User: The target is a putative nucleic acid-binding Zn ribbon protein from Leucobacter: MLESVVVDMGWSSELEQARIIEEWPAFVGTATAEHTTVTGIRDGVLEIQCDSTTWATELRRLRAEMLTRLLTEYPDSEIRDLRFRAPGAPSWRHGPRVVPGRGPRDTYG

The starting design is an 85-residue minibinder: HPLIRQIARLVLALEREFRRPSPSIPVLASILLQIPERAVQLIEEAEAAGDEEATRRYKRALERIIREFIRNFRELLEERARAAQ

Here is the predicted structure of the unmutated complex.
Amino acid sequence: MLESVVVDMGWSSELEQARIIEEWPAFVGTATAEHTTVTGIRDGVLEIQCDSTTWATELRRLRAEMLTRLLTEYPDSEIRDLRFRAPGAPSWRHGPRVVPGRGPRDTYG
Amino acid sequence: HPLIRQIARLVLALEREFRRPSPSIPVLASILLQIPERAVQLIEEAEAAGDEEATRRYKRALERIIREFIRNFRELLEERARAAQ
């Protein structure tokens, strides 16, 4: 098996990390996958770009549960944390004003 | 290491294609060709850093991946030859 060659070379963590990226839609479910993209893994932190502030906020609330599941399903991945990024403000300039969502009870309903 | 993770992703893609009921030779070739591209970069970075042990290890990794690919590919061709009889 090609996978066993990678493991024999001592790349188990990179293989598990590659599986996380490939299997992300199955891990988080189709609805969540449509609003998220794995952008990378740095220093054991899985970085996920969300397409809205609402999605980023909600996923941050679930971070600990998701990390526990991730470590259970990918025990050799060496992942230590998940980082959910909201869409950035335009550049380093003040572009269009964006009111961050806080959930269904935000005053800007 | 990002390049090693990219190589691992390509290995997973090869394994997935080989396991399909009807593996596509063009798809296998497309994925395989991307592995030497990353491995050469990995080797060059190790050489530039003067890391002779990493250089040797990465070259051996590429060799082993290609050898295992060839083994799986021969099995695929043999199975197709039997099915055509």

Where do they meet?

Expert: The site is mostly helical, spanning target Met1 to Glu22, with target Ile41 joining from a strand. The binder's first helix runs along it, while the third helix covers target Met1, Leu2, Val5, Asp8, Met9 and Trp11. All structures and binding effects here are computed predictions, not measurements.

User: What does changing binder arginine 5 to glutamate do?

Expert: It ranks worse than the start. In the first helix, Arg5 lies against target Glu14, Gln17 and Ile41, hydrogen bonding to Gln17 and the Ile41 backbone. The glutamate design cannot be placed reliably, perhaps because target Glu14 repels the added negative charge.

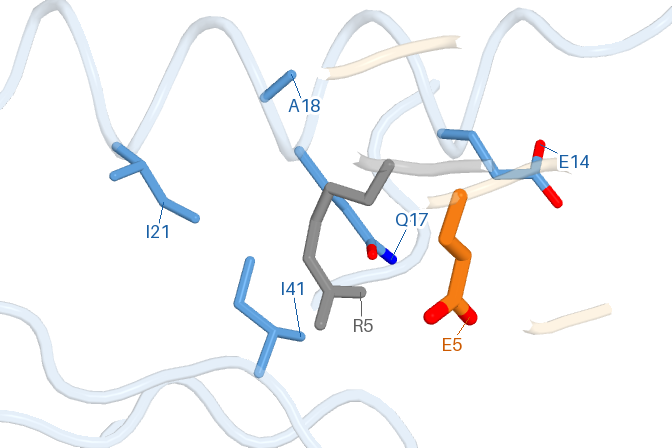
Binder arginine 5 to glutamate, with the old side chain gray, the new one orange, and target Glu14, Gln17, Ala18, Ile21 and Ile41 blue. Dashes in these pictures mark polar contacts in a single prediction; a bond that most other predictions lack is treated as absent in the text.

User: How about tyrosine 58 to isoleucine, in the binder's third helix?

Expert: The ranking is about the same, so tyrosine stays. Tyr58 rests on target Trp11, whereas isoleucine makes no lasting contact, suggesting that this aromatic pairing is dispensable.

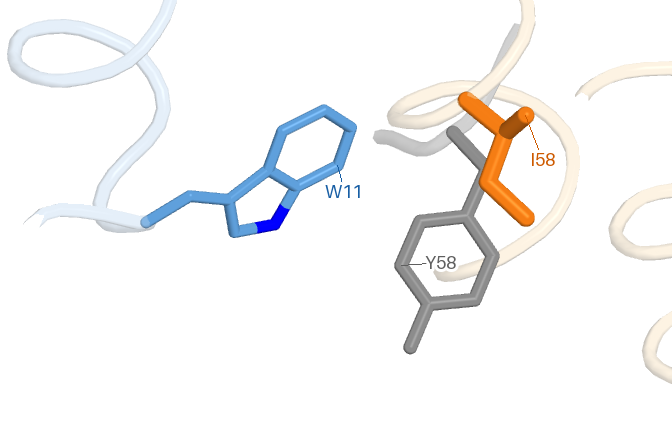
Binder tyrosine 58 to isoleucine, beside target Trp11.

User: And glutamate 15 to valine, in the binder's first helix?

Expert: This is predicted to weaken binding. Glu15 touches target Met1 and Glu3 and hydrogen bonds to the backbone of target Leu2, despite sharing Glu3's charge. Valine's side chain cannot make that bond, which may be why the complex becomes uncertain.

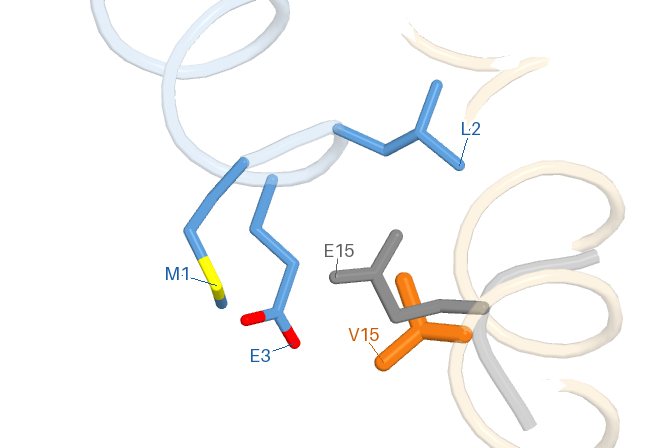
Binder glutamate 15 to valine, near target Met1, Leu2 and Glu3.

User: What about glutamate 15 to isoleucine?

Expert: The predicted effect is negative here too, with no dependable binding arrangement. A larger hydrocarbon apparently cannot replace the hydrogen bond to target Leu2 either.

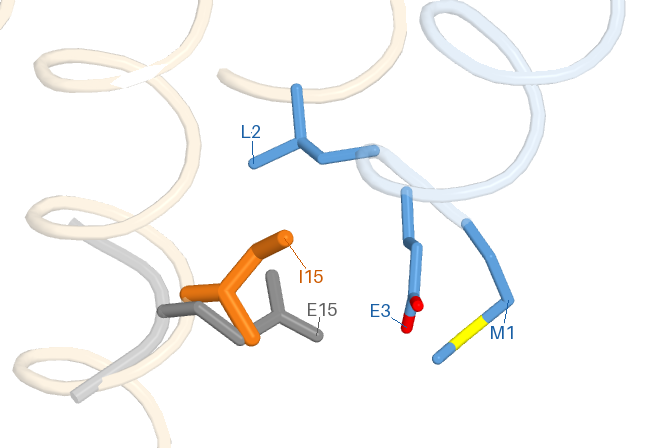
Binder glutamate 15 to isoleucine, near target Met1, Leu2 and Glu3.

User: How does binder isoleucine 4 to alanine fare?

Expert: That design is expected to be a weaker binder. Ile4, early in the first helix, nestles against target Trp11 and Glu14. With alanine the binder's placement is unclear, and a lone methyl group probably leaves too much of the tryptophan uncovered.

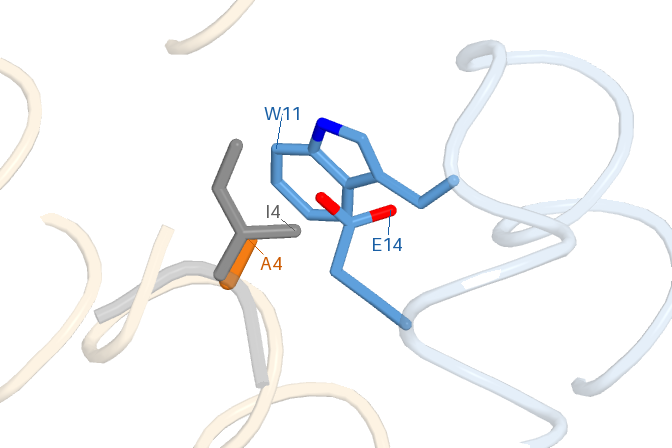
Binder isoleucine 4 to alanine, with target Trp11 and Glu14.

User: What happens with arginine 64 to valine, in the binder's third helix?

Expert: It ranks worse. Arg64 forms a salt bridge with target Asp8 and leans on target Met9, while the valine design has no trustworthy fit. Losing those contacts could matter, but so could valine's branching near the backbone, which suits helices poorly.

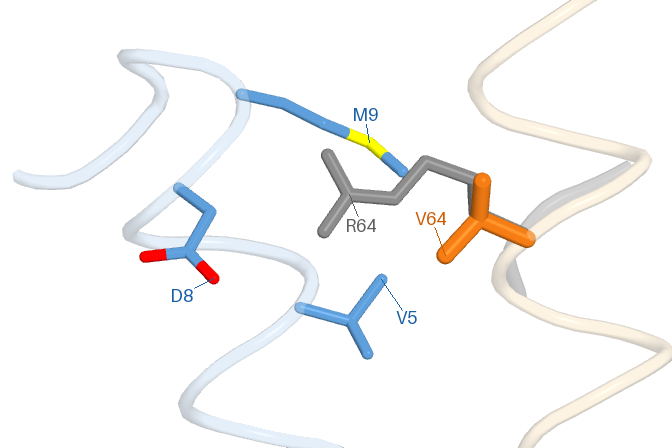
Binder arginine 64 to valine, with target Val5, Asp8 and Met9.

User: And binder glutamate 15 to aspartate?

Expert: This edit is predicted to strengthen binding, giving the best design so far. Asp15 keeps the hydrogen bond to the backbone of target Leu2, adds one to that of Glu3, and sits against Met1 and Leu2. Backbone NH groups are exposed where a helix begins, and the shorter carboxylate seems better placed to cap them, even with Glu3's charge still nearby. Binder Val11 also gains contact with target Glu3, and binder Ile65 with target Val5.

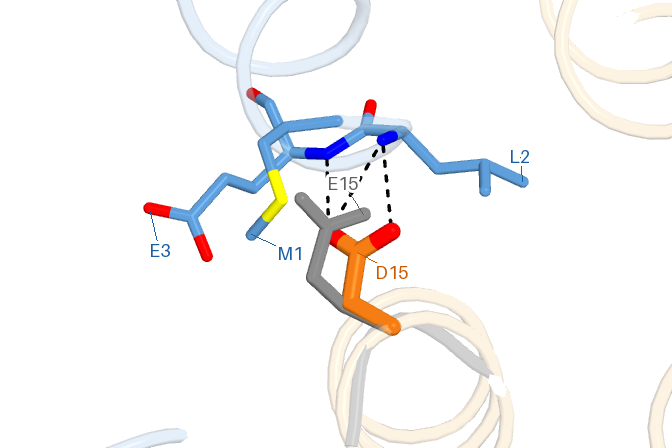
Binder glutamate 15 to aspartate, near target Met1, Leu2 and Glu3.

User: With Asp15 carried forward, what does binder isoleucine 4 to methionine do?

Expert: It ranks far worse than the best design so far. Isoleucine's packing against target Trp11 and Glu14 gives way to an unresolved complex. Since alanine also does poorly, this spot may need isoleucine's particular shape as well as a nonpolar surface.

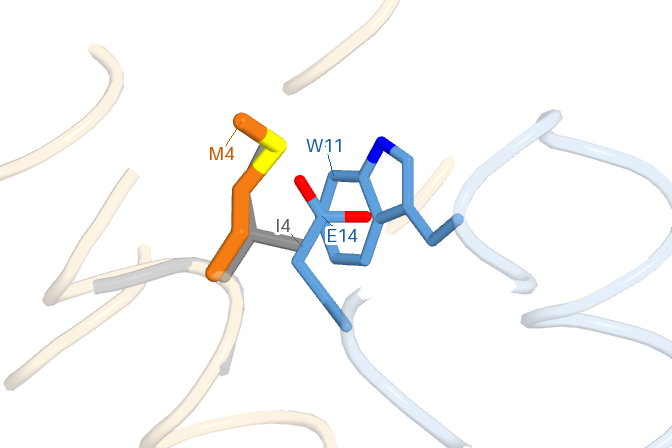
Binder isoleucine 4 to methionine, with target Trp11 and Glu14.

User: What about leucine 14 to phenylalanine, in the binder's first helix?

Expert: The predicted effect is negative. Phenylalanine touches target Leu2 as leucine does, but binder Phe18 loses Leu2 and binder Ile65 loses target Val5. The ring may crowd its neighbours, at a cost that a new contact between binder Leu42 and target Trp11 does not repay.

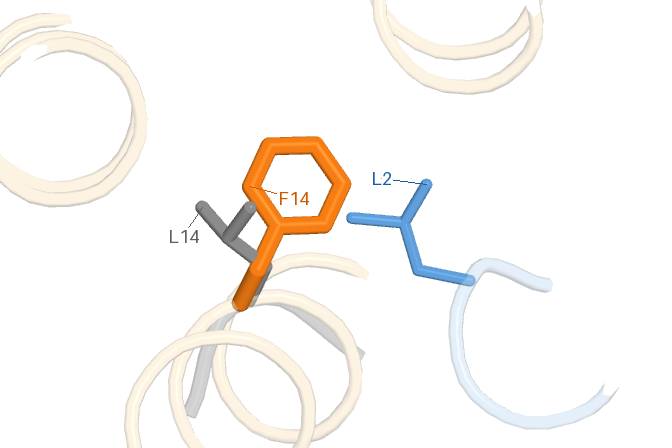
Binder leucine 14 to phenylalanine, beside target Leu2.

User: How does the round with binder arginine 64 to alanine go?

Expert: It comes out about level, and the edit is not kept. Arginine's salt bridge to target Asp8 and packing against Val5 and Met9 shrink to a light brush with Val5. The bridge therefore looks optional, and valine's earlier penalty more likely reflects its shape, though that edit is on a slightly different design.

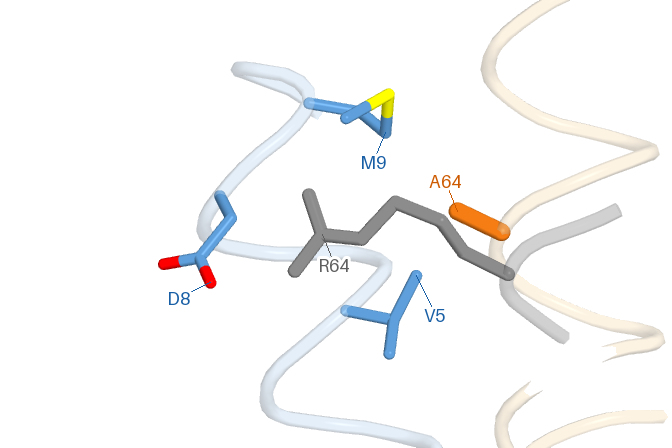
Binder arginine 64 to alanine, with target Val5, Asp8 and Met9.

User: And binder aspartate 15 to tyrosine?

Expert: The result is expected to be a far weaker binder, with no settled position on the target. A bulky ring presumably cannot reproduce aspartate's close hydrogen bonding to the backbone of target Leu2 and Glu3.

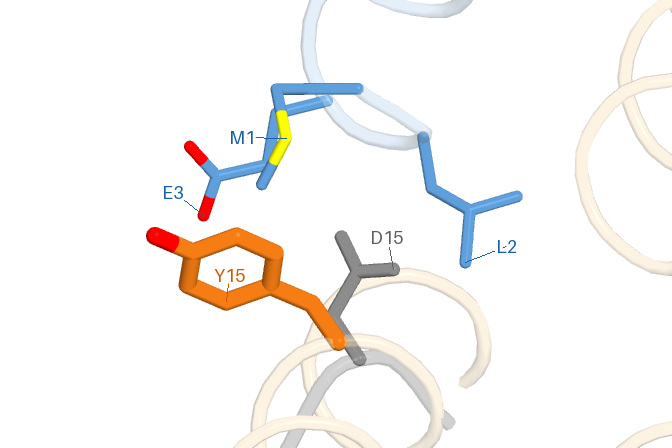
Binder aspartate 15 to tyrosine, near target Met1, Leu2 and Glu3.

User: What comes of valine 11 to tyrosine, in the binder's first helix?

Expert: It ranks far worse. Val11 tucks among target Leu2, Glu3 and Val6, and tyrosine is probably too large for that space. No reliable arrangement emerges to show its contacts.

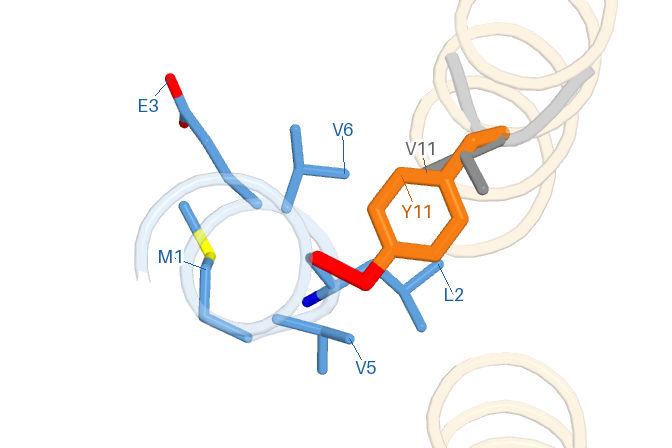
Binder valine 11 to tyrosine, among target Met1, Leu2, Glu3, Val5 and Val6.

User: How about asparagine 72 to leucine, in the binder's third helix?

Expert: The predicted effect is neutral, so asparagine remains. Asn72 only grazes target Leu2, and leucine makes fuller contact with it. Meanwhile binder Ile65 loses target Val5, which may offset the gain.

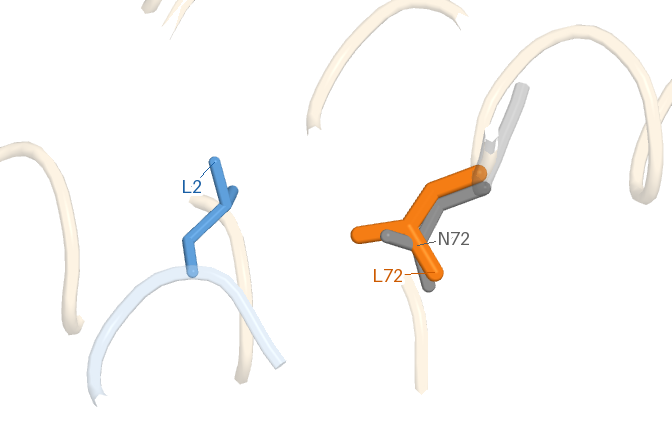
Binder asparagine 72 to leucine, beside target Leu2.

User: What does binder arginine 5 to leucine do?

Expert: It ranks better and becomes the best design so far. Leucine gives up arginine's contact with target Glu14 and hydrogen bond to Gln17, but still lies against Gln17, Ala18 and Ile41 and now reaches Ile21. Binder Ala8 picks up target Glu14. This largely nonpolar patch seems to reward hydrophobic packing over hydrogen bonding, which also fits glutamate's poor showing.

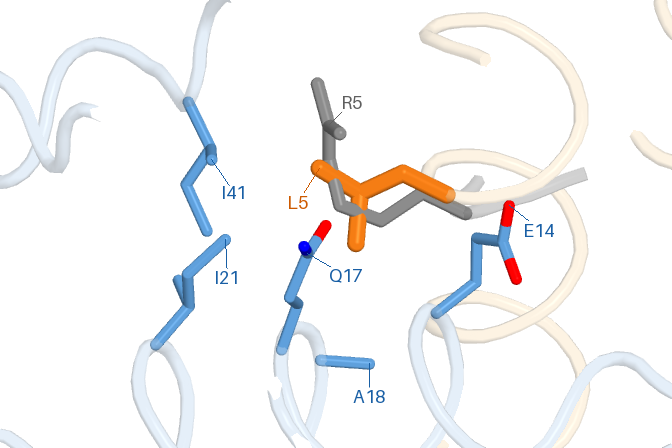
Binder arginine 5 to leucine, with target Glu14, Gln17, Ala18, Ile21 and Ile41.

User: With Leu5 and Asp15 in the binder, what about arginine 57 to glutamate?

Expert: Predicted binding is essentially unchanged, and arginine stays. In this design Arg57, on the third helix, only skims target Met9, and glutamate finds no steady partner. Charge appears to matter little at this edge of the interface.

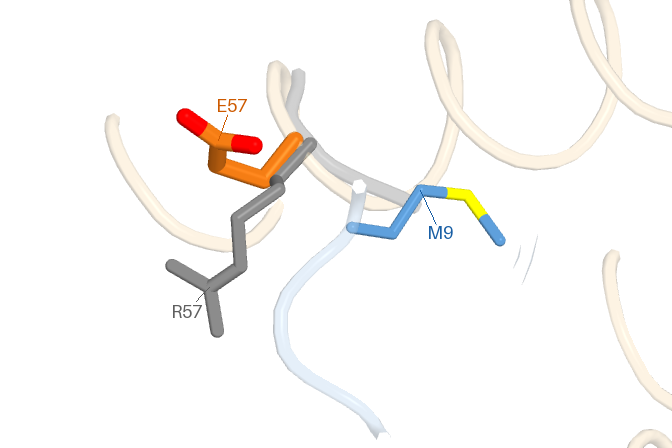
Binder arginine 57 to glutamate, beside target Met9.

User: And binder arginine 64 to glutamate?

Expert: This round also ranks about the same, so the edit is dropped. The salt bridge to target Asp8 disappears, leaving faint contact with Val5 and Met9, and binder Leu5 loses target Ile21 and Ile41. Tolerance of even a reversed charge is further evidence that the bridge contributes little.

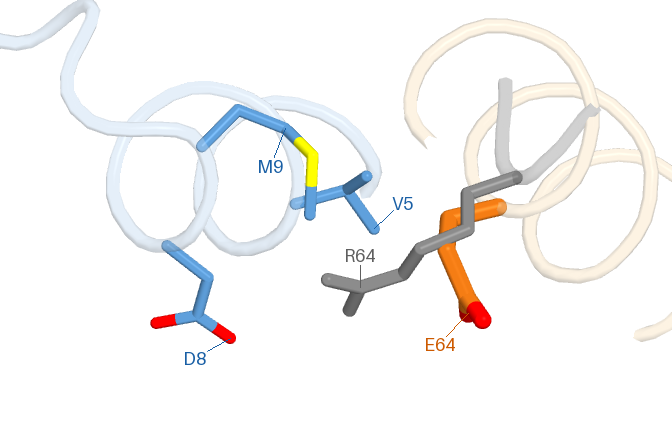
Binder arginine 64 to glutamate, with target Val5, Asp8 and Met9.

User: How does binder valine 11 to aspartate fare?

Expert: It is predicted to weaken binding greatly. Valine's fit against target Leu2, Glu3 and Val6 is replaced by a poorly defined complex. Aspartate is similar in size, so the likely problem is burying a negative charge among nonpolar side chains and next to Glu3.

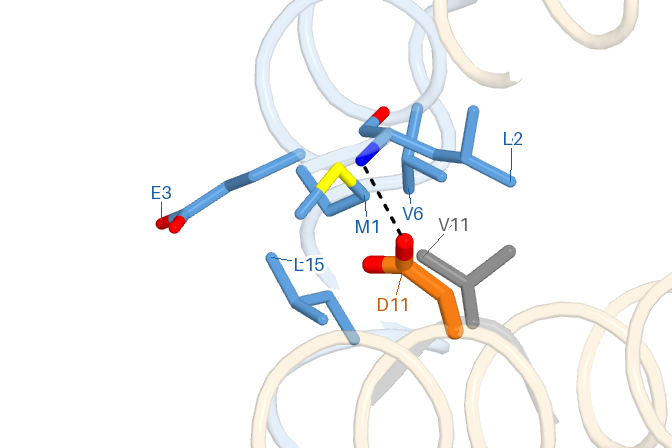
Binder valine 11 to aspartate, among target Met1, Leu2, Glu3, Val6 and Leu15.

User: What about binder aspartate 15 to histidine?

Expert: The predicted effect is strongly negative. Histidine touches target Glu3 but lacks aspartate's backbone hydrogen bonds and its packing against Met1 and Leu2. Along the helix, binder Ala8 and Leu12 lose target Leu15, and binder Leu5 trades target Ile21 for Glu14. This suggests that the aspartate cap helps seat the whole first helix.

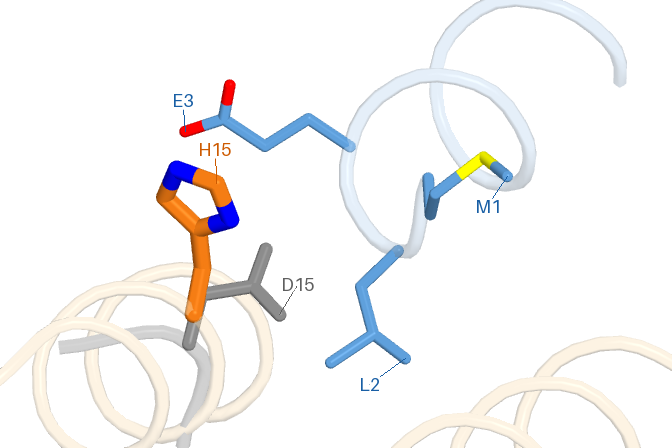
Binder aspartate 15 to histidine, near target Met1, Leu2 and Glu3.

User: And alanine 13 to arginine, in the binder's first helix?

Expert: This design is expected to be a stronger binder, and the edit is kept. Ala13 has no consistent contact, whereas the long arginine reaches target Glu22, lying against it and forming a salt bridge. Binder Arg9 gains a bridge to Glu22 too, although binder Ala8 loses target Glu14. Together with binder Arg16, these arginines gather positive charge around the acidic side chain, a plausible source of the gain.

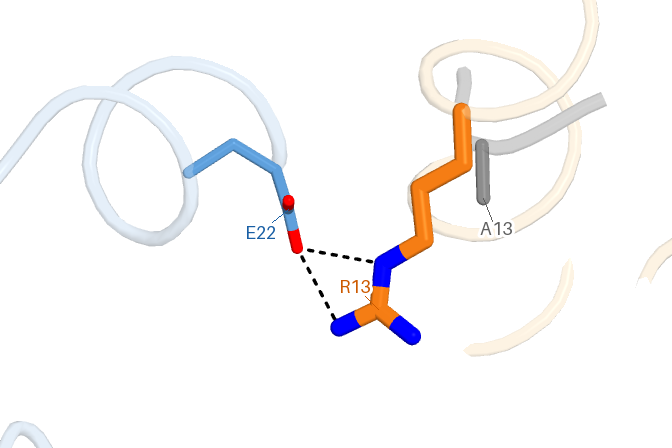
Binder alanine 13 to arginine, beside target Glu22.

User: Which design is best overall?

Expert: It carries arginine 5 to leucine, alanine 13 to arginine and glutamate 15 to aspartate. It ranks far better than the start, and its interface is predicted with confidence.

Its sequence is: HPLILQIARLVLRLDREFRRPSPSIPVLASILLQIPERAVQLIEEAEAAGDEEATRRYKRALERIIREFIRNFRELLEERARAAQ

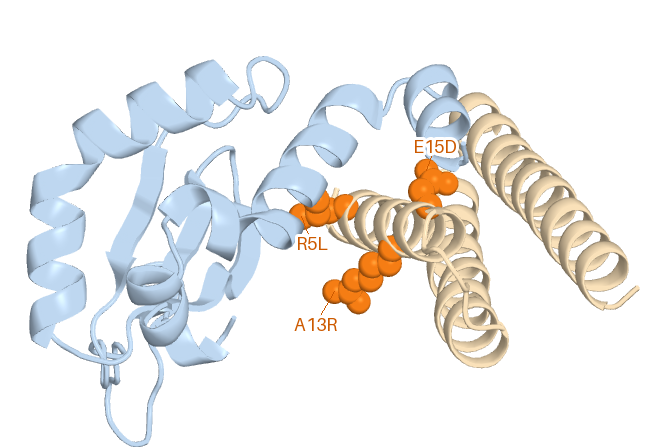
The whole final complex, with the target pale blue, the binder pale orange and side chains that differ from the start as orange spheres.

User: What does this target want from a binder?

Expert: The predictions favor an interface carried mainly by the binder's first helix. They prefer aspartate at position 15, bonding to the backbone of target Leu2 and Glu3. Glutamate serves less well, and valine, isoleucine, tyrosine and histidine are disfavored. Position 11 suits a small nonpolar residue like valine, with large rings and negative charge best avoided. Isoleucine at position 4, against target Trp11, is preferred to alanine or methionine, and leucine at position 14, against target Leu2, to phenylalanine.

They also favor leucine at position 5, covering target Ala18, Ile21 and Ile41, over either charged residue tried, and arginine at position 13, pairing with target Glu22. The third helix is more forgiving: the edits at binder positions 57, 58 and 72 change little, and position 64 accepts alanine or glutamate, though valine there is predicted to weaken binding.